Mutations at the interface of a nanobody designed against RecX

The nanobody covered a largely helical surface of the regulatory protein RecX from Alteromonadaceae, where aromatic side chains lay among many arginines and lysines. Every structure and change in binding described here was computed, not measured.

Target sequence: MLVTMSDNDAKIIRHKLTRLLSRREHSQTELRKKLSDLEISADIIDETIKKFAEKDIQSDLRFAEAVVRGAYYRGKGPVFIERELNNHNIDFALVRELVNDDDFDWFESSKAVRVKRFGEDLPDDWTAKQKQMRFLQYRGFAQEQIKYAFE

Starting nanobody, numbered sequentially along the chain: EVKLVESGGGLVQPGGSLRLSCAASGFTFSNYDMAWYRQTPGKQRDLVADIFVYGKTDNGDSVKGRFTISRDNTKNTVYLQMNSLKPEDTAVYYCTAEDAFGYYDDWDIRSWGQGTQVTVSS

The predicted pose of the binder on its target:
């Protein structure tokens, strides 16, 4: 019995999606990228991902929620997280809502990150303070959160 | 399988230079913060330099800009250019990888290579 190439390709994609999504949430952007090396048409890949999203098997919302939580506990600030979720084409209004959840204290996180990297003592001079502020900026904290880390 | 392989260590005179490399495989390199640590016998590993996703860097105070970390995402490789080497830089240098977002992979928060020996001797 011969199976058409299109039917066989869709079955391959469904199997790979099921395996990937059983491990953790994935954005549609991430799934498309992981499947791009297959010799299968982008149309079949996109349609199959769309079907998984329609059945709530795949969810950009759940993916974004997991990224925000994971990155927060890794000591990343909201600017860094917003950039990452934008690279996954997550709706900006949704990203802002998730980042502004009361479960996340970005000000205390900024201070904890500074203390972990540089110690509890405040820097002795302006050059040392600028290095610490730049580090916190690279961790993705906003200016007011960085200012708070020294208070 | 996550794999980090350091190379480029060796014996060098004070004031000399070395370039360390770390080849990475088994993970999506662009999602990872990379770093170099060093360790002398009987001491804890010390941070030498970090390089974050998107390319920003942070150096440990002990190296005072003598060392430069860089990464090449197309080659899945991180580098440490070490200049003006001093005897106190003698150590085993380890490459590390950490999921920058704390979510993308199930394995350990931080993975380590086997290390490469750097010896600075007069």
């Amino acid at each position: 019995m011969l199976v058409t190439m299109s039917d066989n390709d869709a079955k391959i994609i469904r199997h790979k999606l099921t395996r990937l999504l059983s491990r953790r949430e994935h954005s549609q952007t991430e799934l498309r990228k992981k499947l791009s090396d297959l010799e299968i048409s982008a149309d079949i890949i996109d349609e199959t991902i769309k079907k998984f999203a329609e059945k709530d098997i795949q969810s950009d919302l759940r993916f974004a929620e997991a990224v925000v939580r994971g990155a927060y506990y890794r000591g990343k600030g909201p600017v860094f997280i917003e950039r990452e979720l934008n690279n996954h084409n997550i709706d900006f209004a949704l990203v802002r809502e998730l980042v502004n959840d009361d479960d996340f204290d970005w000000f205390e996180s900024s201070k904890a990150v500074r203390v972990k990297r540089f110690g509890e003592d405040l820097p002795d001079d302006w050059t040392a303070k600028q290095k610490q502020m730049r580090f916190l900026q690279y961790r993705g904290f906003a200016q007011e959160q960085i200012k708070y880390a020294f208070e | 399988e996550v794999k980090l392989v350091e190379s480029g260590g060796g014996l060098v005179q004070p004031g000399g230079s070395l370039r360390l490399s770390c080849a990475a495989s088994g993970f999506t390199f662009s999602n990872y913060d990379m770093a170099w640590y060093r360790q002398t016998p009987g001491k804890q590993r010390d941070l030498v330099a970090d390089i974050f996703v998107y390319g920003k860097t942070d150096n440990g105070d002990s190296v005072k800009g003598r060392f430069t970390i860089s990464r090449d995402n197309t080659k899945n490789t991180v580098y440490l250019q070490m200049n003006s080497l001093k005897p106190e830089d003698t150590a085993v240098y380890y490459c590390t990888a950490e999921d920058a977002f704390g979510y993308y992979d199930d394995w350990d928060i931080r993975s380590w290579g086997q290390g490469t020996q750097v010896t600075v001797s007069s």

The nanobody's CDR2 loop lay against target Phe80, Phe135 and Tyr138, while CDR3 reached from Arg24 across to Glu84 and His88. Acidic binder residues paired with target Arg23, Arg74, Lys76, Arg117 and Lys131. Each candidate was made from, and compared with, the best design so far, called the working design.

The first candidate carried K56D, replacing a CDR2 lysine that rested against target Tyr138. It was predicted to bind more tightly and became the working design. Asp56 kept that contact, and binder Tyr103 gained one with target Phe63. No new salt bridge appeared, but a negative charge probably suited this basic surface better than a positive one.

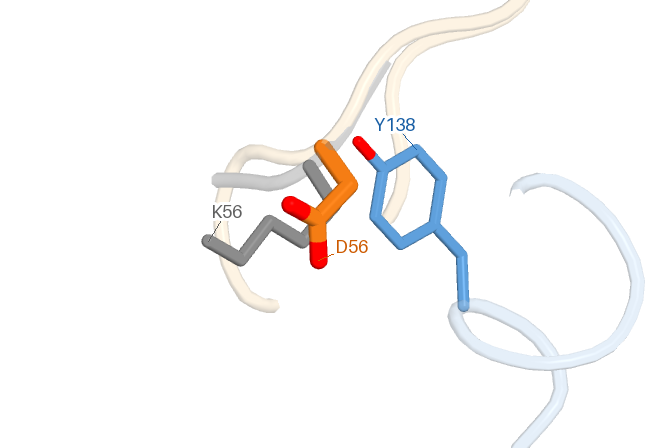
K56D beside target Tyr138, with the old side chain in gray, the new one in orange and the target in blue. In every panel, a dashed line is a polar contact in that particular model; only those that persist from model to model count as bonds in the text.

In CDR3, F101N replaced a phenylalanine that lay against target Phe80 and Glu84 and shared a backbone hydrogen bond with Ala71. Predicted binding was far weaker. The candidate had no reliable pose, and a small polar amide was probably a poor substitute for the ring.

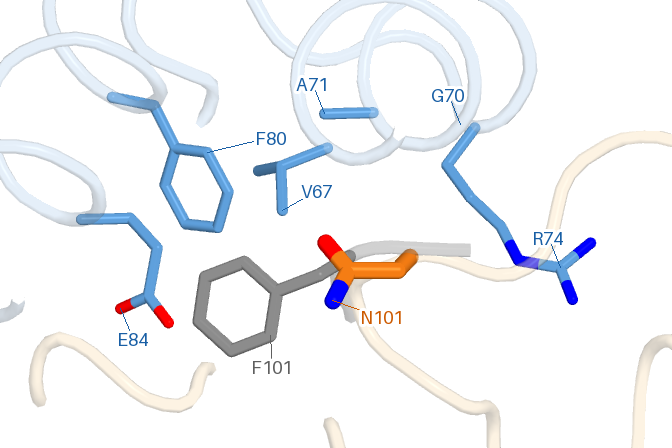
F101N laid onto the working design's pose, with target Ala71, Phe80 and Glu84.

N59Y and I109Y were tested together. The backbone of Asn59 in CDR2 hydrogen-bonded to target Arg117 and Lys131, while Ile109 in CDR3 only grazed Arg74. The pair was predicted to bind much more weakly. Tyr109 settled against target Arg74 and binder Asp50 paired with Arg117, but Tyr59 scarcely reached Lys131, and binder Phe52, Asp58 and Tyr104 lost contacts. Those losses may have outweighed the gains, though neither mutation could be blamed alone.

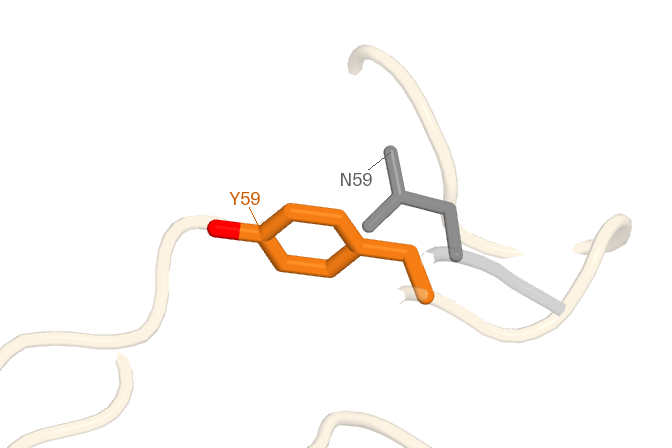
N59Y, with no target residue close enough to be drawn.

Y54E altered a CDR2 tyrosine that leaned on target Phe80 and Arg83 and hydrogen-bonded to Glu84. This candidate was predicted to bind far more weakly, and its placement was uncertain. Glutamate probably gave up the aromatic packing while bringing a like charge near target Glu84.

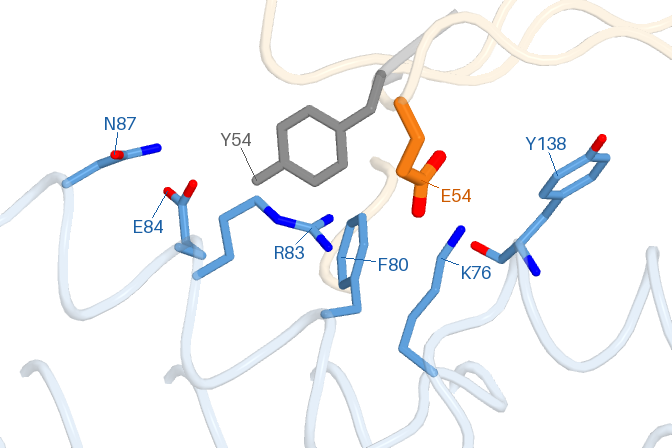
Y54E with target Phe80, Arg83, Glu84 and Asn87.

Y104F removed the hydroxyl from a CDR3 tyrosine that touched target Glu30 and Phe63, both packed against and hydrogen-bonded to Glu84 and His88, and made a backbone hydrogen bond to Arg24. Weaker binding was predicted. Phe104 merely brushed Arg24, and binder Phe52 lost target Arg139. The hydroxyl seemed to be what held an aromatic ring in place here.

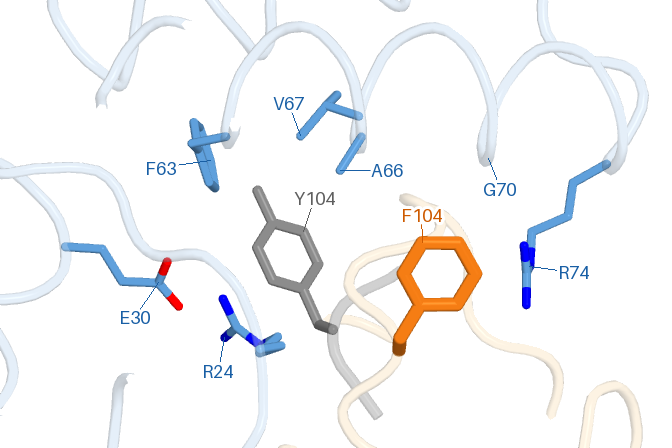
Y104F with target Arg24, Glu30 and Phe63.

The next candidate combined F52E and D58Y in CDR2. Phe52 sat against target Phe135, Tyr138 and Arg139, while Asp58 touched Phe135 and formed a salt bridge with Arg117. It was predicted to bind much more weakly, and no dependable complex emerged. Losing the ring, the charge pair or both could have been responsible.

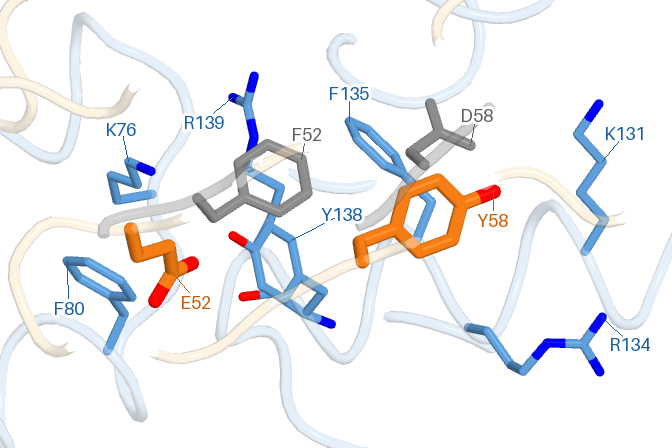
F52E and D58Y with target Lys131, Phe135, Tyr138 and Arg139.

Y54W enlarged the ring contacting target Phe80, Arg83 and Glu84, and W107D replaced a CDR3 tryptophan in glancing contact with Arg74. Together they were predicted to bind far more weakly, without a clear pose. Tryptophan may have fitted poorly where tyrosine's hydroxyl had bonded to Glu84, but its effect was not separated from that of W107D.

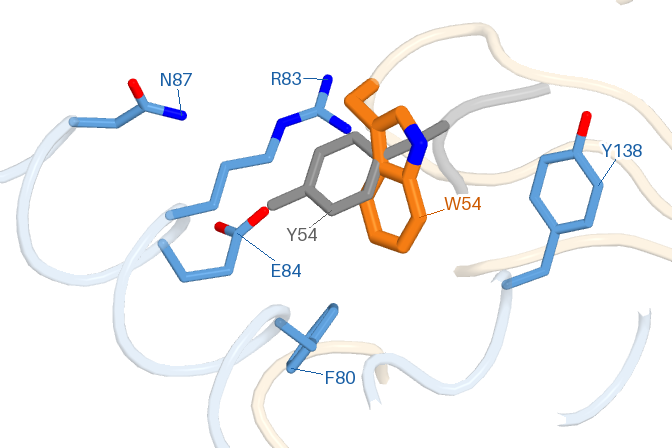
Y54W with target Phe80, Arg83 and Glu84.

D33E lengthened the CDR1 acid paired with target Lys76, while Y104D removed the ring lying against Glu30, Phe63, Glu84 and His88. Predicted binding was about the same, and the working design was retained. Glu33 kept the salt bridge, whereas Asp104 made no lasting contact. Binder Tyr103 took up hydrogen bonds to target Arg24 and Glu84 and touched Val67, although bonds to target Glu25, Ala71 and Arg74 were lost. The neighboring tyrosine may thus have covered for the missing one.

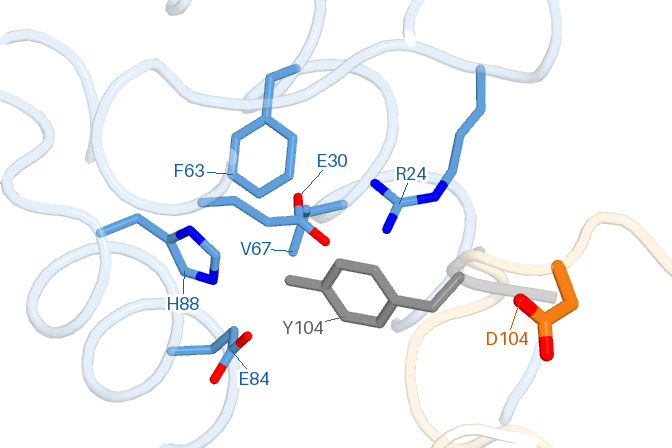
Y104D with target Glu30, Phe63, Glu84 and His88.

Another CDR2 candidate joined V53S to N59Y. Val53 rested on target Phe80, and the Asn59 backbone bonded to Arg117 and Lys131. Much weaker binding was predicted, and the nanobody could not be placed with confidence. Serine may have thinned the nonpolar cover over Phe80, though it was not tested alone.

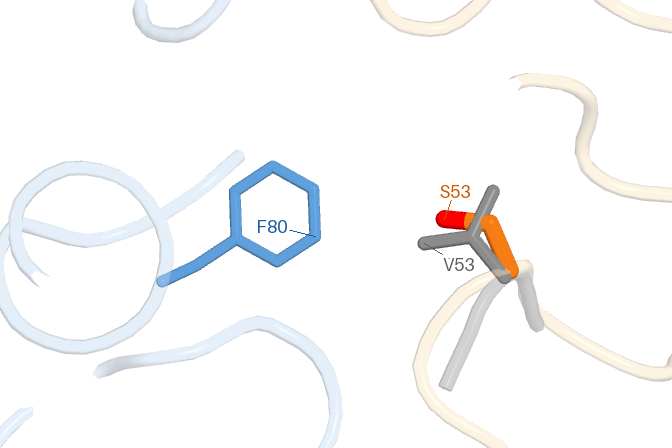
V53S laid onto the working design's pose, with target Phe80.

D33Q put a neutral amide in place of the acid paired with target Lys76. The candidate was predicted to bind more weakly. The salt bridge became a hydrogen bond, binder Phe52 traded target Phe135 and Arg139 for Lys76 and Phe80, and framework Leu47 of the binder lost Arg117. Since glutamate had preserved the bridge, charge probably mattered more here than length.

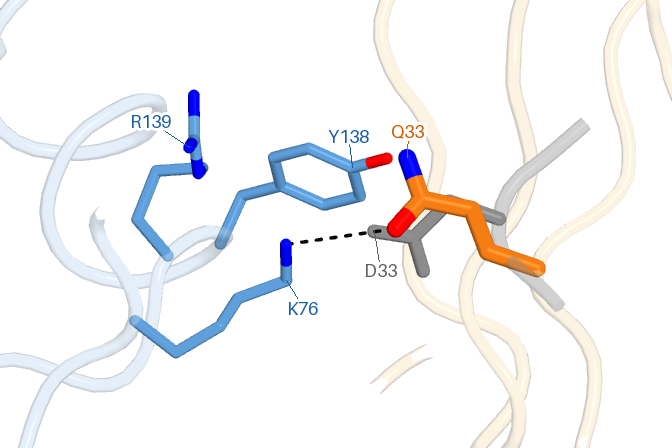
D33Q with target Lys76, Tyr138 and Arg139.

G102A and D106G changed CDR3 residues with little direct involvement. Gly102 lightly touched target Gly70 and Arg74, and Asp106 had no steady partner in the working design. The pair was predicted to bind far more weakly and gave no trustworthy pose. The contacts did not explain this, although removing one glycine and adding another could have reshaped the loop.

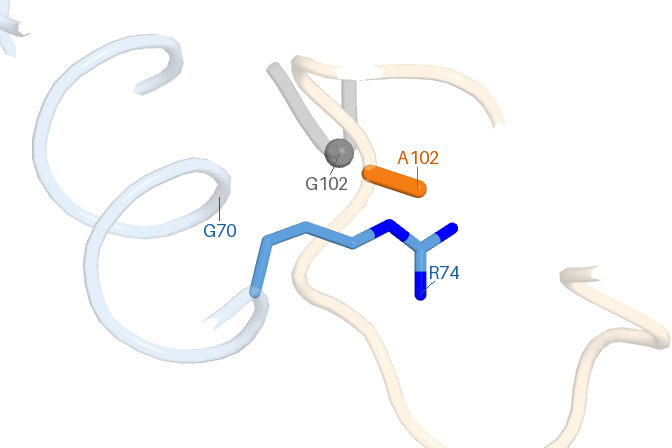
G102A laid onto the working design's pose, with target Gly70 and Arg74.

Y103I was paired with W107N, also in CDR3. Tyr103 lay against target Arg24, Phe63 and Ala66 and hydrogen-bonded to the Glu25 backbone, while Trp107 skimmed Arg74. This candidate was predicted to bind more tightly, and both mutations entered the working design. Ile103 met the nonpolar patch of target Phe63, Ala66 and Val67, Asn107 stayed marginal, and binder Tyr104 lost some contacts. Either isoleucine's fit or the removal of a bulky, little-used tryptophan might have helped.

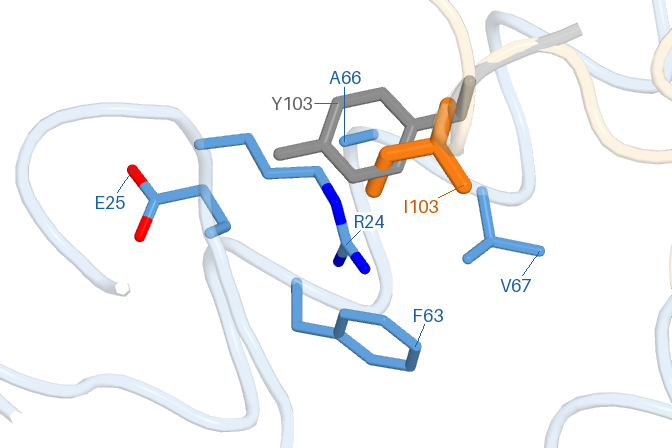
Y103I with target Arg24, Glu25, Phe63, Ala66 and Val67.

F52L replaced the ring against target Phe135, Tyr138 and Arg139, and D99E lengthened a CDR3 residue whose backbone bonded to Arg74. Although both were conservative, the candidate was predicted to bind much more weakly, with no settled pose. Leucine may have matched the target's aromatic residues less well, or glutamate may have disturbed CDR3.

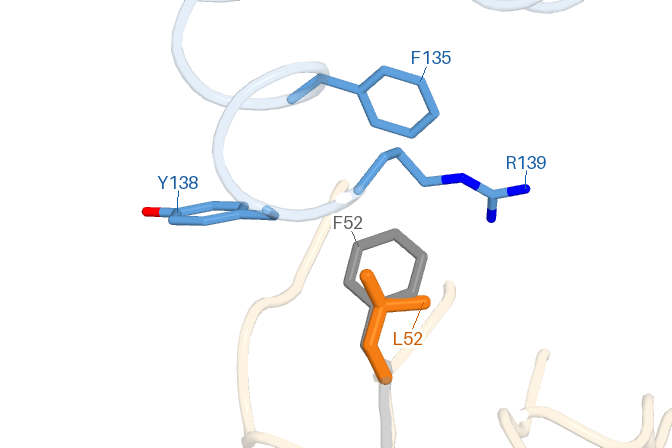
F52L laid onto the working design's pose, with target Phe135, Tyr138 and Arg139.

D58E added one methylene to the acid that paired with target Arg117 and touched Phe135. Binding was predicted to be far weaker, and the pose was unresolved. With the charge unchanged, the result suggested that this site required aspartate's shorter reach.

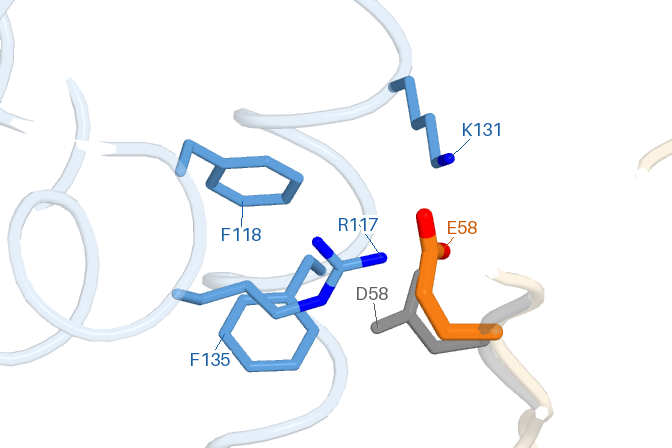
D58E laid onto the working design's pose, with target Arg117, Lys131 and Phe135.

A100Y placed a large ring at a CDR3 position whose backbone hydrogen-bonded to target Lys76. It was predicted to bind much more weakly. Tyr100 kept that bond and reached target Phe80 and Tyr138, but the pose shifted, and binder Leu47, Phe52 and Val53 lost contacts. The ring apparently found room at the expense of existing packing.

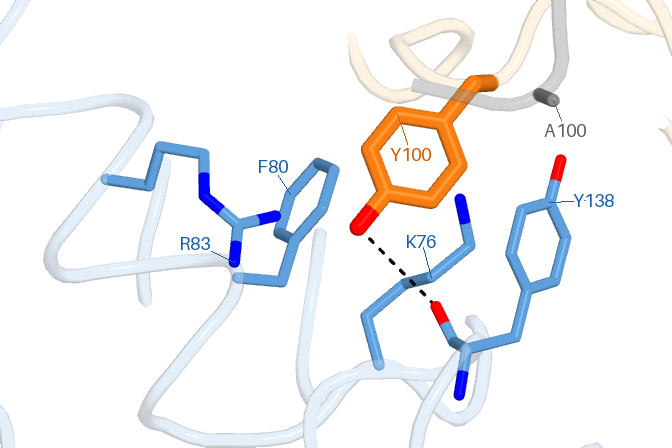
A100Y with target Lys76, Phe80 and Tyr138, the earlier binder laid onto the new pose.

N59Y was next combined with I103Y, a return to the starting residue. The Asn59 backbone bonded to target Arg117 and Lys131, and Ile103 touched Phe63, Ala66 and Val67. Tighter binding was predicted, making this the working design. Tyr103 held the same patch and regained target Arg24 and the Glu25 backbone, while Tyr59 kept the Lys131 bond. Binder Asp50 paired with target Arg117 and Tyr104 recovered its packing, though binder Phe52, Asp58 and Ala100 lost contacts. The fuller fit of the CDR3 tyrosines plausibly helped, but neither mutation was isolated.

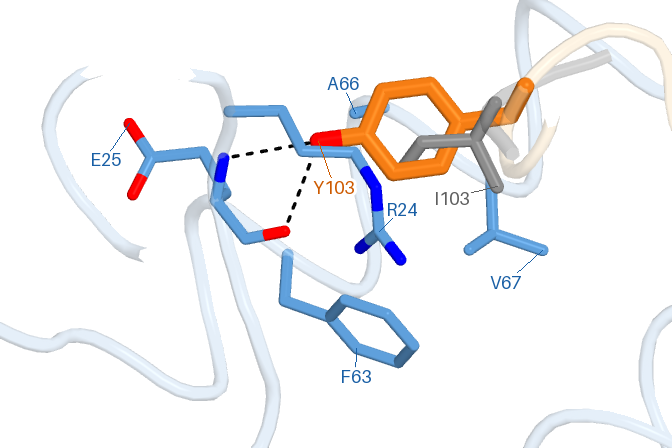
I103Y with target Arg24, Glu25, Phe63, Ala66 and Val67.

A100E and F101M altered adjacent CDR3 residues. Ala100 now only brushed target Arg74, Lys76 and Phe80, whereas Phe101 still engaged Ala71, Phe80 and Glu84. The candidate was predicted to bind far more weakly and lacked a convincing pose. Earlier single mutations suggested that both crowding at position 100 and loss of the ring at 101 could have contributed.

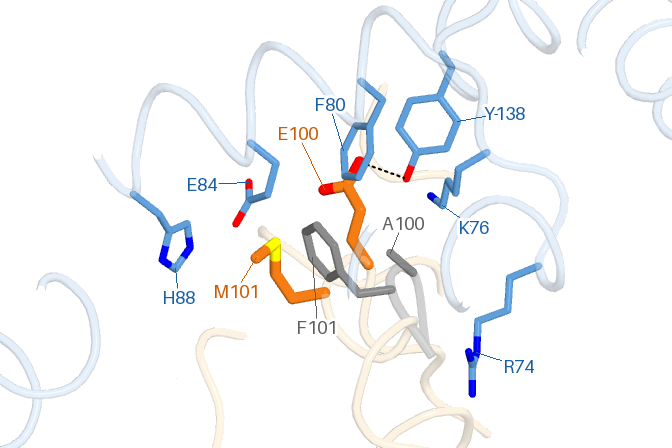
A100E and F101M with target Arg74, Lys76, Phe80 and Glu84.

F52R and T57R introduced arginines into CDR2, where Phe52 lay against target Phe135 and Tyr138 and Thr57 just reached Tyr138. Much weaker binding was predicted, with no well-defined complex. The pair removed a ring and added positive charge facing a basic surface, either of which was a plausible cause.

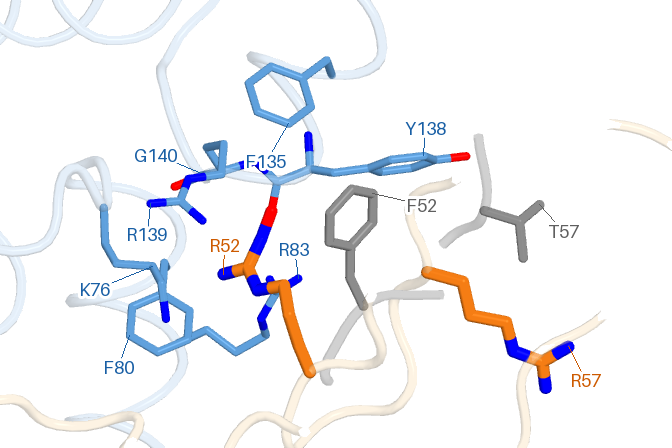
F52R and T57R with target Lys76, Phe135, Tyr138 and Arg139.

The best design overall carried K56D, N59Y and W107N. It was predicted to bind far more tightly than the starting nanobody, with moderate confidence in the modelled interface.

Final sequence: EVKLVESGGGLVQPGGSLRLSCAASGFTFSNYDMAWYRQTPGKQRDLVADIFVYGDTDYGDSVKGRFTISRDNTKNTVYLQMNSLKPEDTAVYYCTAEDAFGYYDDNDIRSWGQGTQVTVSS

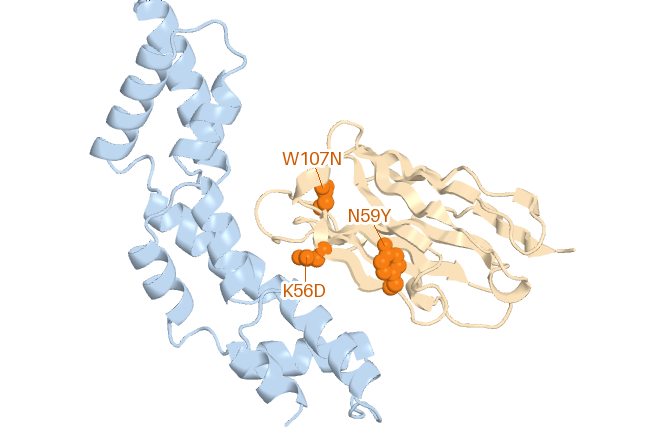
The final complex, with the target in pale blue, the binder in pale orange and side chains that differ from the start as orange spheres.

The predictions favored a binder with aromatic residues at the center and acids around them. Binder Phe52 covered target Phe135 and Tyr138, while Val53, Tyr54 and Phe101 gathered around target Phe80. Tyrosines at binder positions 54, 103 and 104 combined packing with hydrogen bonds, although isoleucine at 103 and aspartate at 104 were each tolerated alongside another mutation. Binder Asp33 paired with target Lys76, Asp50 and Asp58 with Arg117, and Asp61 with Lys131. Position 33 appeared to need a negative charge, position 58 preferred aspartate to glutamate, and position 56 preferred it to lysine. Tyr59 and Asn107 were supported only in combinations, and Tyr59 only in one of those tried.

The predictions argued against small or charged replacements for the rings at binder positions 54 and 101, phenylalanine at 104, and bulk at 100, even when it added contacts. Less directly, paired mutations argued against replacing binder Phe52 or Gly102 and against adding positive charge to CDR2.